Researcher: The target is an Enterococcus protein with a HicB-like antitoxin domain: MKNSYPAIFTQEDDGFSVVFPDFAGATEGDNLEDAISSAKEFLDGLLAFYIDEDLEIPEPTAIKDLQENTDNKFVSLIQGDPAPYVQKKTVRKNVTIPEWLAIRGEKDKANFSQILSNALFKKYG

The starting design is a 67-residue minibinder: SYIAEASKHMTIPELKRQIERSKINLMYLDAMYASGYISEKRYKIARENTQKILQILQDALAKKLAQ

In silico complex, binder last:
Amino acid sequence: MKNSYPAIFTQEDDGFSVVFPDFAGATEGDNLEDAISSAKEFLDGLLAFYIDEDLEIPEPTAIKDLQENTDNKFVSLIQGDPAPYVQKKTVRKNVTIPEWLAIRGEKDKANFSQILSNALFKKYG
Amino acid sequence: SYIAEASKHMTIPELKRQIERSKINLMYLDAMYASGYISEKRYKIARENTQKILQILQDALAKKLAQ
Repeated sequence: MKNSYPAIFTQEDDGFSVVFPDFAGATEGDNLEDAISSAKEFLDGLLAFYIDEDLEIPEPTAIKDLQENTDNKFVSLIQGDPAPYVQKKTVRKNVTIPEWLAIRGEKDKANFSQILSNALFKKYG
Repeated sequence: SYIAEASKHMTIPELKRQIERSKINLMYLDAMYASGYISEKRYKIARENTQKILQILQDALAKKLAQ
């Protein structure tokens, strides 16, 4: 399952409006860079909310099916990363990993639980 | 808006799905604001826009059910 969804950006007098058609949702930004940042933040949180509430995540519409060639609108693909924002209850699992990976992870001060959660989400989410 | 034009071509099941998704988005915005994850300015604008989308979809559904 992909975490990337198309967003429709419309230039307004005082910034940009952003619409995610697959979620029937909207956000905004004061300028293009803020709108892109806002769109990512919105998608990250929205996907996490769907996961936390056990809701069916919609399949993304293909970007080519949304193409509009106008001066004030464009479509861009936004990649969501919900894993840091998911607040579902956690469970303890005892796992064994190769020593060389554990040593490298500890040296880098890695969050093993987050790494495992991200991997499980990618495979099973 | 894109949603207004697209809604004219959606089937009744598609409209019902999009209405549910829009309601979920309103719940999401309310929860994130209550938790302090988004600013009041962003919350109000996003919520107003999402409510407009919900109204457009509900109007489109009502029109198709009346056909």

Where do they meet?

Modeller: Everything said here about binding is inferred from predicted structures, with no measurement behind it. The binder's first helix rests against target Ile8, Val19, Pro21 and Leu66. Its second hydrogen-bonds to the target's backbone from Pro21 to Phe23 and covers a hydrophobic helical face that includes Phe42, Gly45, Leu46 and Phe49. Its third crosses the target strand from Ala24 to Glu28 and reaches the acidic Asp30, Asp34 and Glu41.

Researcher: Call the best design so far the baseline. What does Ser22Leu/Met27Val, in the second helix, do to it?

Modeller: It is predicted to be damaging. Binder Ser22 only grazes target Phe23 and Ala24, while binder Met27 lies against target Phe49. The variant cannot be placed reliably, so its contacts are unknown and neither replacement can be singled out.

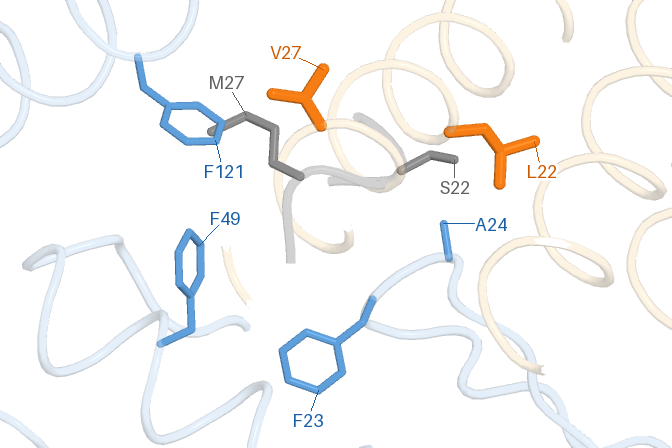
Ser22Leu/Met27Val near target Phe23, Ala24 and Phe49, with old side chains gray, new ones orange and target residues blue. Each close-up shows one of several predicted models, with close polar atoms joined by dashes; the text follows the consensus of the predictions, so the two can differ.

Researcher: And Ser22Phe/Asn25Phe, in the same helix?

Modeller: A large predicted loss. Binder Asn25 hydrogen-bonds to the backbone of target Phe23 and touches Gly25 and Leu46. A phenylalanine side chain cannot make that bond, and two rings may crowd the target backbone, though there is no dependable pose to show it.

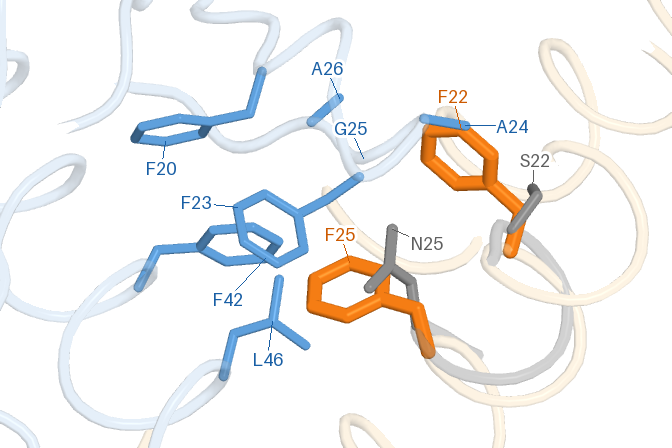
Ser22Phe/Asn25Phe laid onto the earlier design's pose, near target Phe23, Ala24, Gly25, Phe42 and Leu46.

Researcher: What about Asn49Phe/Ile53Tyr in the third helix?

Modeller: The modelled interaction gets much weaker. Binder Asn49 skims target Ala26 and Thr27, and binder Ile53 sits on target Ala24 and Gly25. Such small target residues may let the helix approach too closely for both rings to fit, but the variant's placement is uncertain.

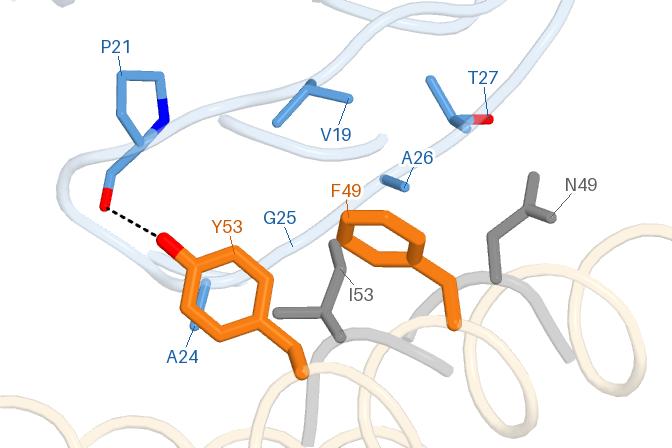
Asn49Phe/Ile53Tyr beside target Ala24, Gly25, Ala26 and Thr27.

Researcher: How does Tyr37Phe/Arg42Val fare, in the third helix and the loop before it?

Modeller: It gives a predicted loss. Either ring at binder loop position 37 only brushes target Glu41 and Gln87. Binder Arg42 forms salt bridges with target Asp34 and Glu41, whereas valine holds no lasting contact. That is the likelier cause, although this trial does not separate the replacements.

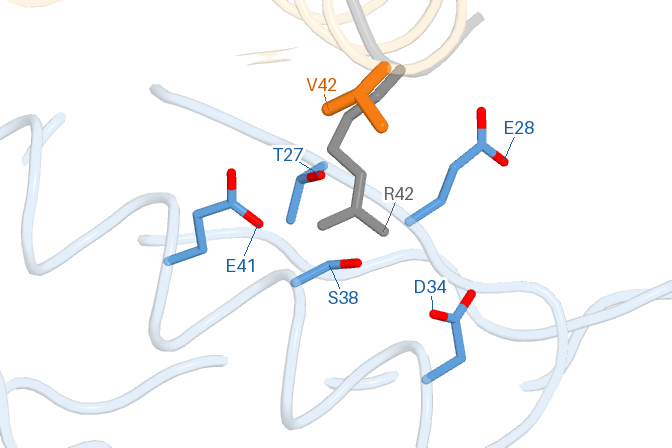
Arg42Val near target Asp34, Ser38 and Glu41.

Researcher: What happens with Ile24Phe in the second helix?

Modeller: It is predicted to be severely damaging. Binder Ile24 nestles against target Phe49, Tyr50 and Leu55, and with phenylalanine no convincing arrangement emerges. Both side chains are hydrophobic, so this patch probably selects for size and shape too.

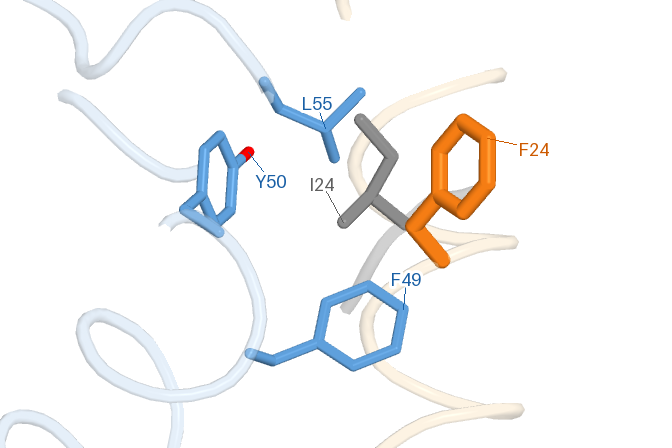
Ile24Phe with target Phe49, Tyr50 and Leu55.

Researcher: And Met32Phe, further along that helix?

Modeller: The modelled interaction gets much stronger, and this becomes the baseline. Methionine has no consistent partner, while phenylalanine lies against target Gly45, Phe49 and Tyr85. Glycine has no side chain, plausibly leaving a hollow that a rigid ring can cover. Binder Ile38 also gains contact with target Glu41, and binder Arg42 with target Ser37.

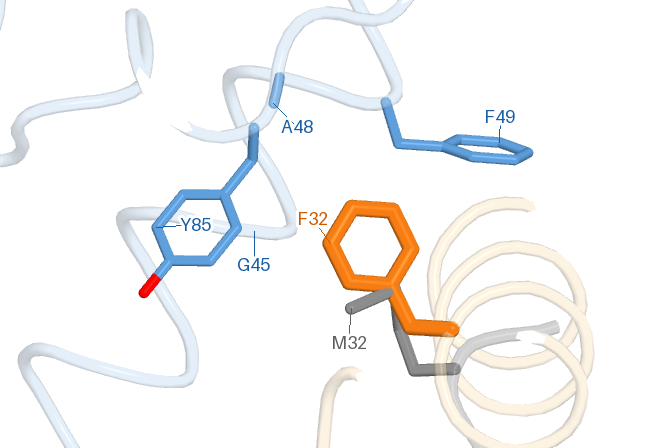
Met32Phe with target Gly45, Ala48, Phe49 and Tyr85.

Researcher: What does Tyr28Val do, one turn earlier?

Modeller: It brings a large predicted loss. Binder Tyr28 contacts target Phe42, Gly45, Leu46 and Phe49, and hydrogen-bonds to the Phe42 backbone. Valine keeps the others but loses Phe42 entirely, which may be the cost in this setting. A new contact between binder Tyr37 and target Tyr85 does not compensate.

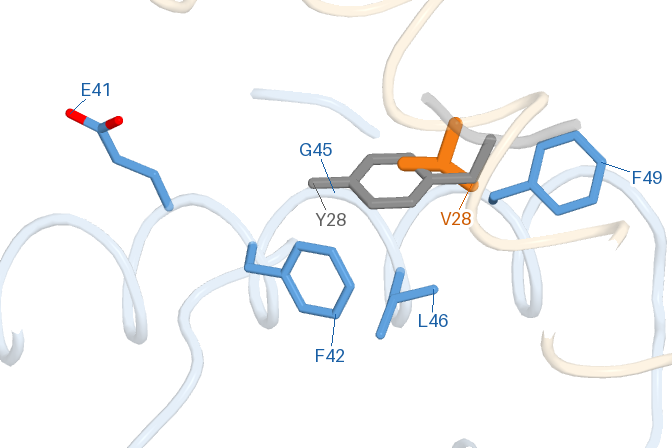
Tyr28Val with target Phe42, Gly45, Leu46 and Phe49.

Researcher: How about Ile38Asp/Arg42Ser, in the loop and third helix?

Modeller: That pair is predicted to be very damaging. Binder Ile38 leans on target Glu41, and aspartate puts a negative charge beside that acid. Serine gives up the arginine's salt bridges and its contacts with target Ser37 and Ser38. Repulsion and lost contact could both contribute.

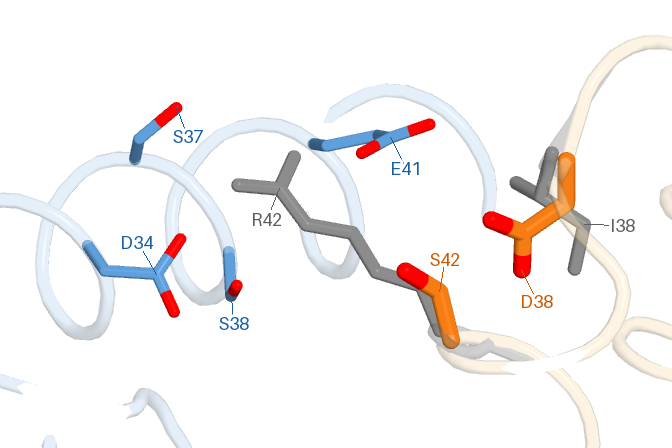
Ile38Asp/Arg42Ser near target Asp34, Ser37, Ser38 and Glu41.

Researcher: And Ser22Val by itself?

Modeller: The modelled interaction gets far weaker. In this baseline, binder Ser22 hydrogen-bonds to the backbone of target Ala24. Valine touches that residue but has no hydroxyl to offer. Hydrogen bonds from binder Tyr37 to target Gln87 and binder Thr50 to target Ala26 also disappear. A need for something small and polar would fit the leucine and phenylalanine trials here too.

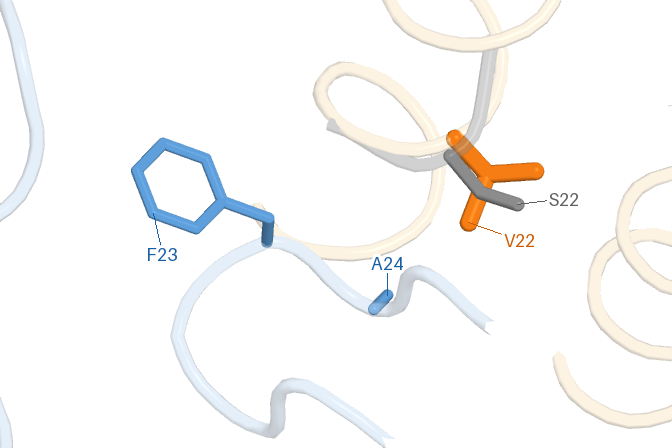
Ser22Val beside target Phe23 and Ala24.

Researcher: What comes of Ile53Val in the third helix?

Modeller: It is predicted to be advantageous and joins Phe32 in the baseline. Isoleucine touches target Ala24, Gly25 and Ala26, and valine only Ala24, but binder Asn49 now settles against target Thr27. The shorter side chain may seat the helix better on the strand.

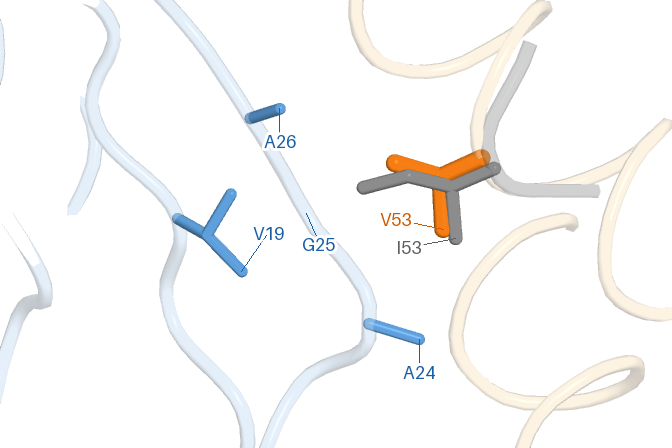
Ile53Val with target Val19, Ala24, Gly25 and Ala26.

Researcher: What about Arg42Leu?

Modeller: It is predicted to be tolerated, with no gain, so the baseline keeps arginine. The salt bridges to target Asp34 and Glu41 go, as does the one from binder Lys41 to target Asp30. In exchange, leucine rests on target Glu41 and Phe42, and binder Ser39 hydrogen-bonds to that glutamate. Packing can apparently stand in for charge here, whereas valine and serine supply neither.

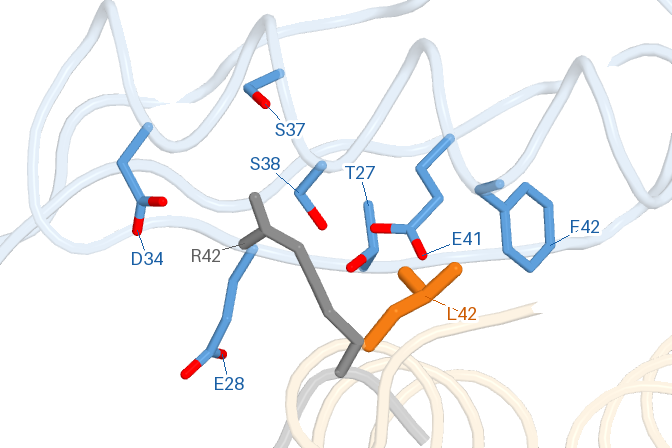
Arg42Leu near target Asp34, Ser37, Ser38, Glu41 and Phe42.

Researcher: How does Asn25Ala/Tyr28Val fare in the second helix?

Modeller: It is a predicted gain, and both replacements enter the baseline. Alanine gives up the asparagine's hydrogen bonds to the backbone of target Phe23 and Ala24 but still touches Phe42. Valine again covers target Gly45, Leu46 and Phe49. The contacts do not readily explain the gain, given how Tyr28Val fares alone. Perhaps shrinking both neighbours lets the helix settle differently, but Asn25Ala is not tested alone, and the binder now also carries Val53.

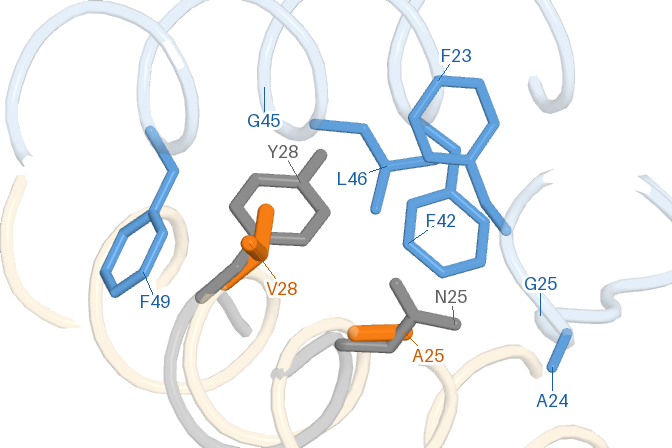
Asn25Ala/Tyr28Val with target Phe23, Ala24, Phe42, Gly45, Leu46 and Phe49.

Researcher: And Asn49Phe on its own?

Modeller: The modelled interaction is about unchanged, and asparagine stays. Both side chains lie across target Ala26, Thr27 and Glu28, and the ring's surface may offset the lost hydrogen bond to Glu28. This casts suspicion on the tyrosine in Asn49Phe/Ile53Tyr, though that trial has a different baseline.

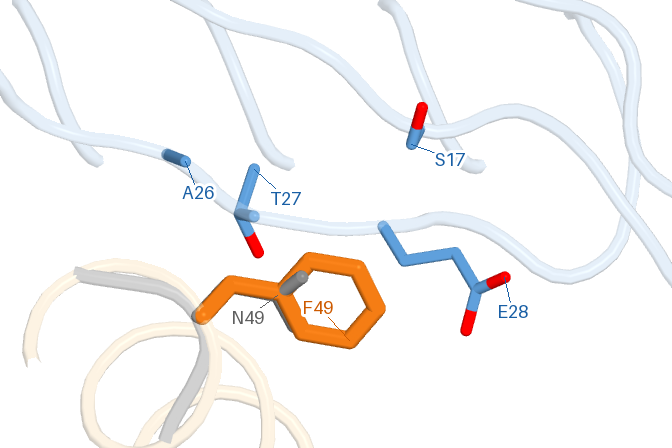
Asn49Phe beside target Ala26, Thr27 and Glu28.

Researcher: What does Arg21Phe do in the second helix?

Modeller: It is predicted to be neutral and is not carried forward. The hydrogen bond to the backbone of target Asp22 goes, but the ring keeps the arginine's contacts with target Phe23 and Pro58, and binder Ala31 reaches target Phe49. Nonpolar contact may be much of this position's job.

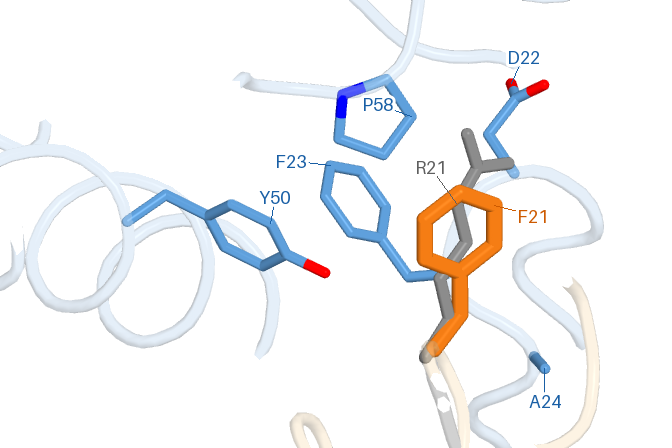
Arg21Phe with target Asp22, Phe23 and Pro58.

Researcher: How about Ala46Lys in the third helix?

Modeller: There is no clear predicted gain or loss, so alanine remains. It touches only target Phe42, while lysine adds hydrogen bonds to target Ser38 and a salt bridge to Glu41. However, binder Arg42 loses its own bond to that serine. This trade, and the cost of ordering a flexible side chain, may cancel the benefit.

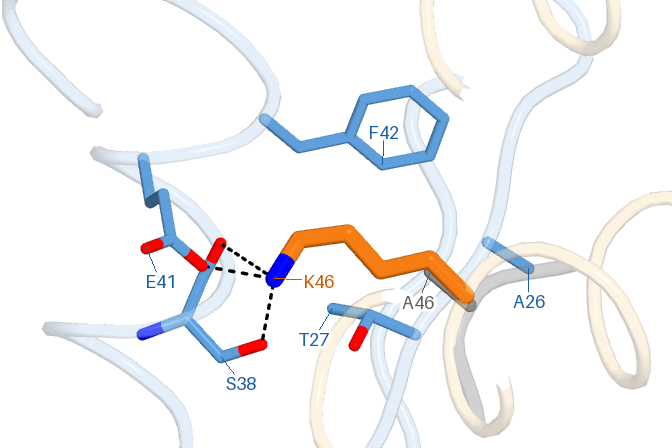
Ala46Lys near target Ser38, Glu41 and Phe42.

Researcher: And Ile38His in the loop?

Modeller: The replacement is predicted to be tolerated, leaving the baseline as it is. Histidine rests on target Glu41 just as isoleucine does, suggesting that this contact does not require an aliphatic side chain.

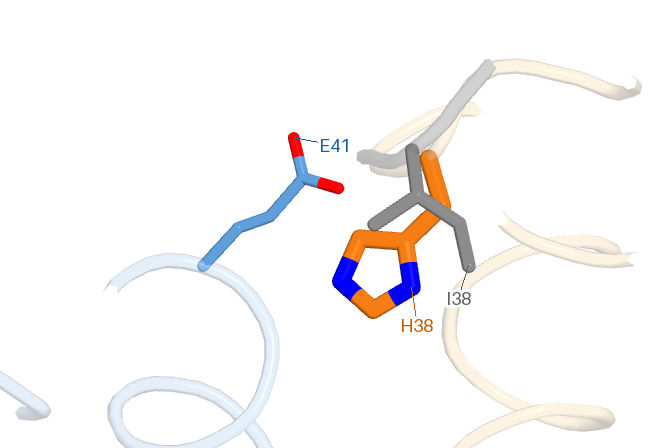
Ile38His beside target Glu41.

Researcher: What happens with Tyr2Asp in the first helix?

Modeller: The modelled interaction holds about level, and tyrosine is kept. Its ring contacts target Ile8, Pro21 and Leu66, whereas aspartate forms a salt bridge with target Lys73. One kind of contact seems to substitute for the other.

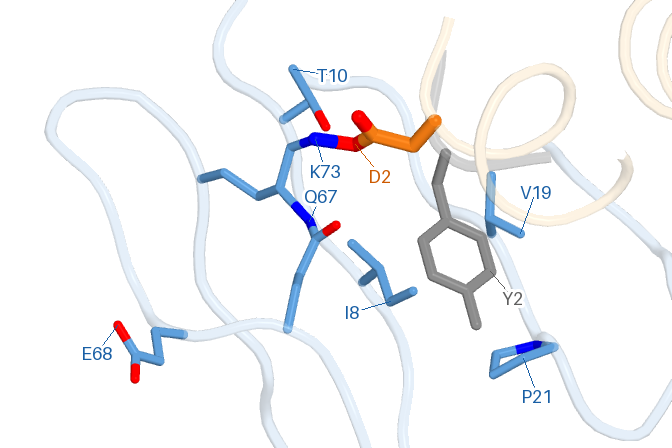
Tyr2Asp near target Ile8, Pro21 and Lys73.

Researcher: Which design ranks best overall?

Modeller: The one carrying Asn25Ala/Tyr28Val/Met32Phe/Ile53Val, a large predicted gain over the start with a confidently modelled interface: SYIAEASKHMTIPELKRQIERSKIALMVLDAFYASGYISEKRYKIARENTQKVLQILQDALAKKLAQ

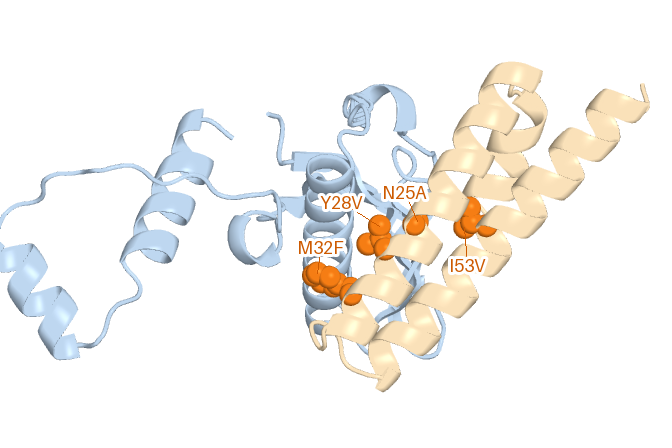
The whole final complex, with the target pale blue, the binder pale orange and side chains that differ from the start as orange spheres.

Researcher: So what does this target want from a binder?

Modeller: The predictions favor a closely fitted hydrophobic face on the binder's second helix: Ile24 against target Phe49, Tyr50 and Leu55, phenylalanine at binder position 32 over target Gly45 and Tyr85, and binder Ala25 and Val28 taken together. Along the target strand, they favor a small hydrogen-bonding serine at binder position 22 and a compact valine at 53. Binder position 42 appears to need enough reach to engage the target helix, through arginine's charge or leucine's packing. Binder positions 2, 21, 38, 46 and 49 each accept a quite different side chain without predicted benefit.

The predictions disfavor phenylalanine at binder position 24, a hydrophobic residue at 22, and valine at 28 while Asn25 remains. On the weaker evidence of paired replacements, they also argue against rings at 25 and 53, a short side chain at 42, and an acid at 38 facing target Glu41.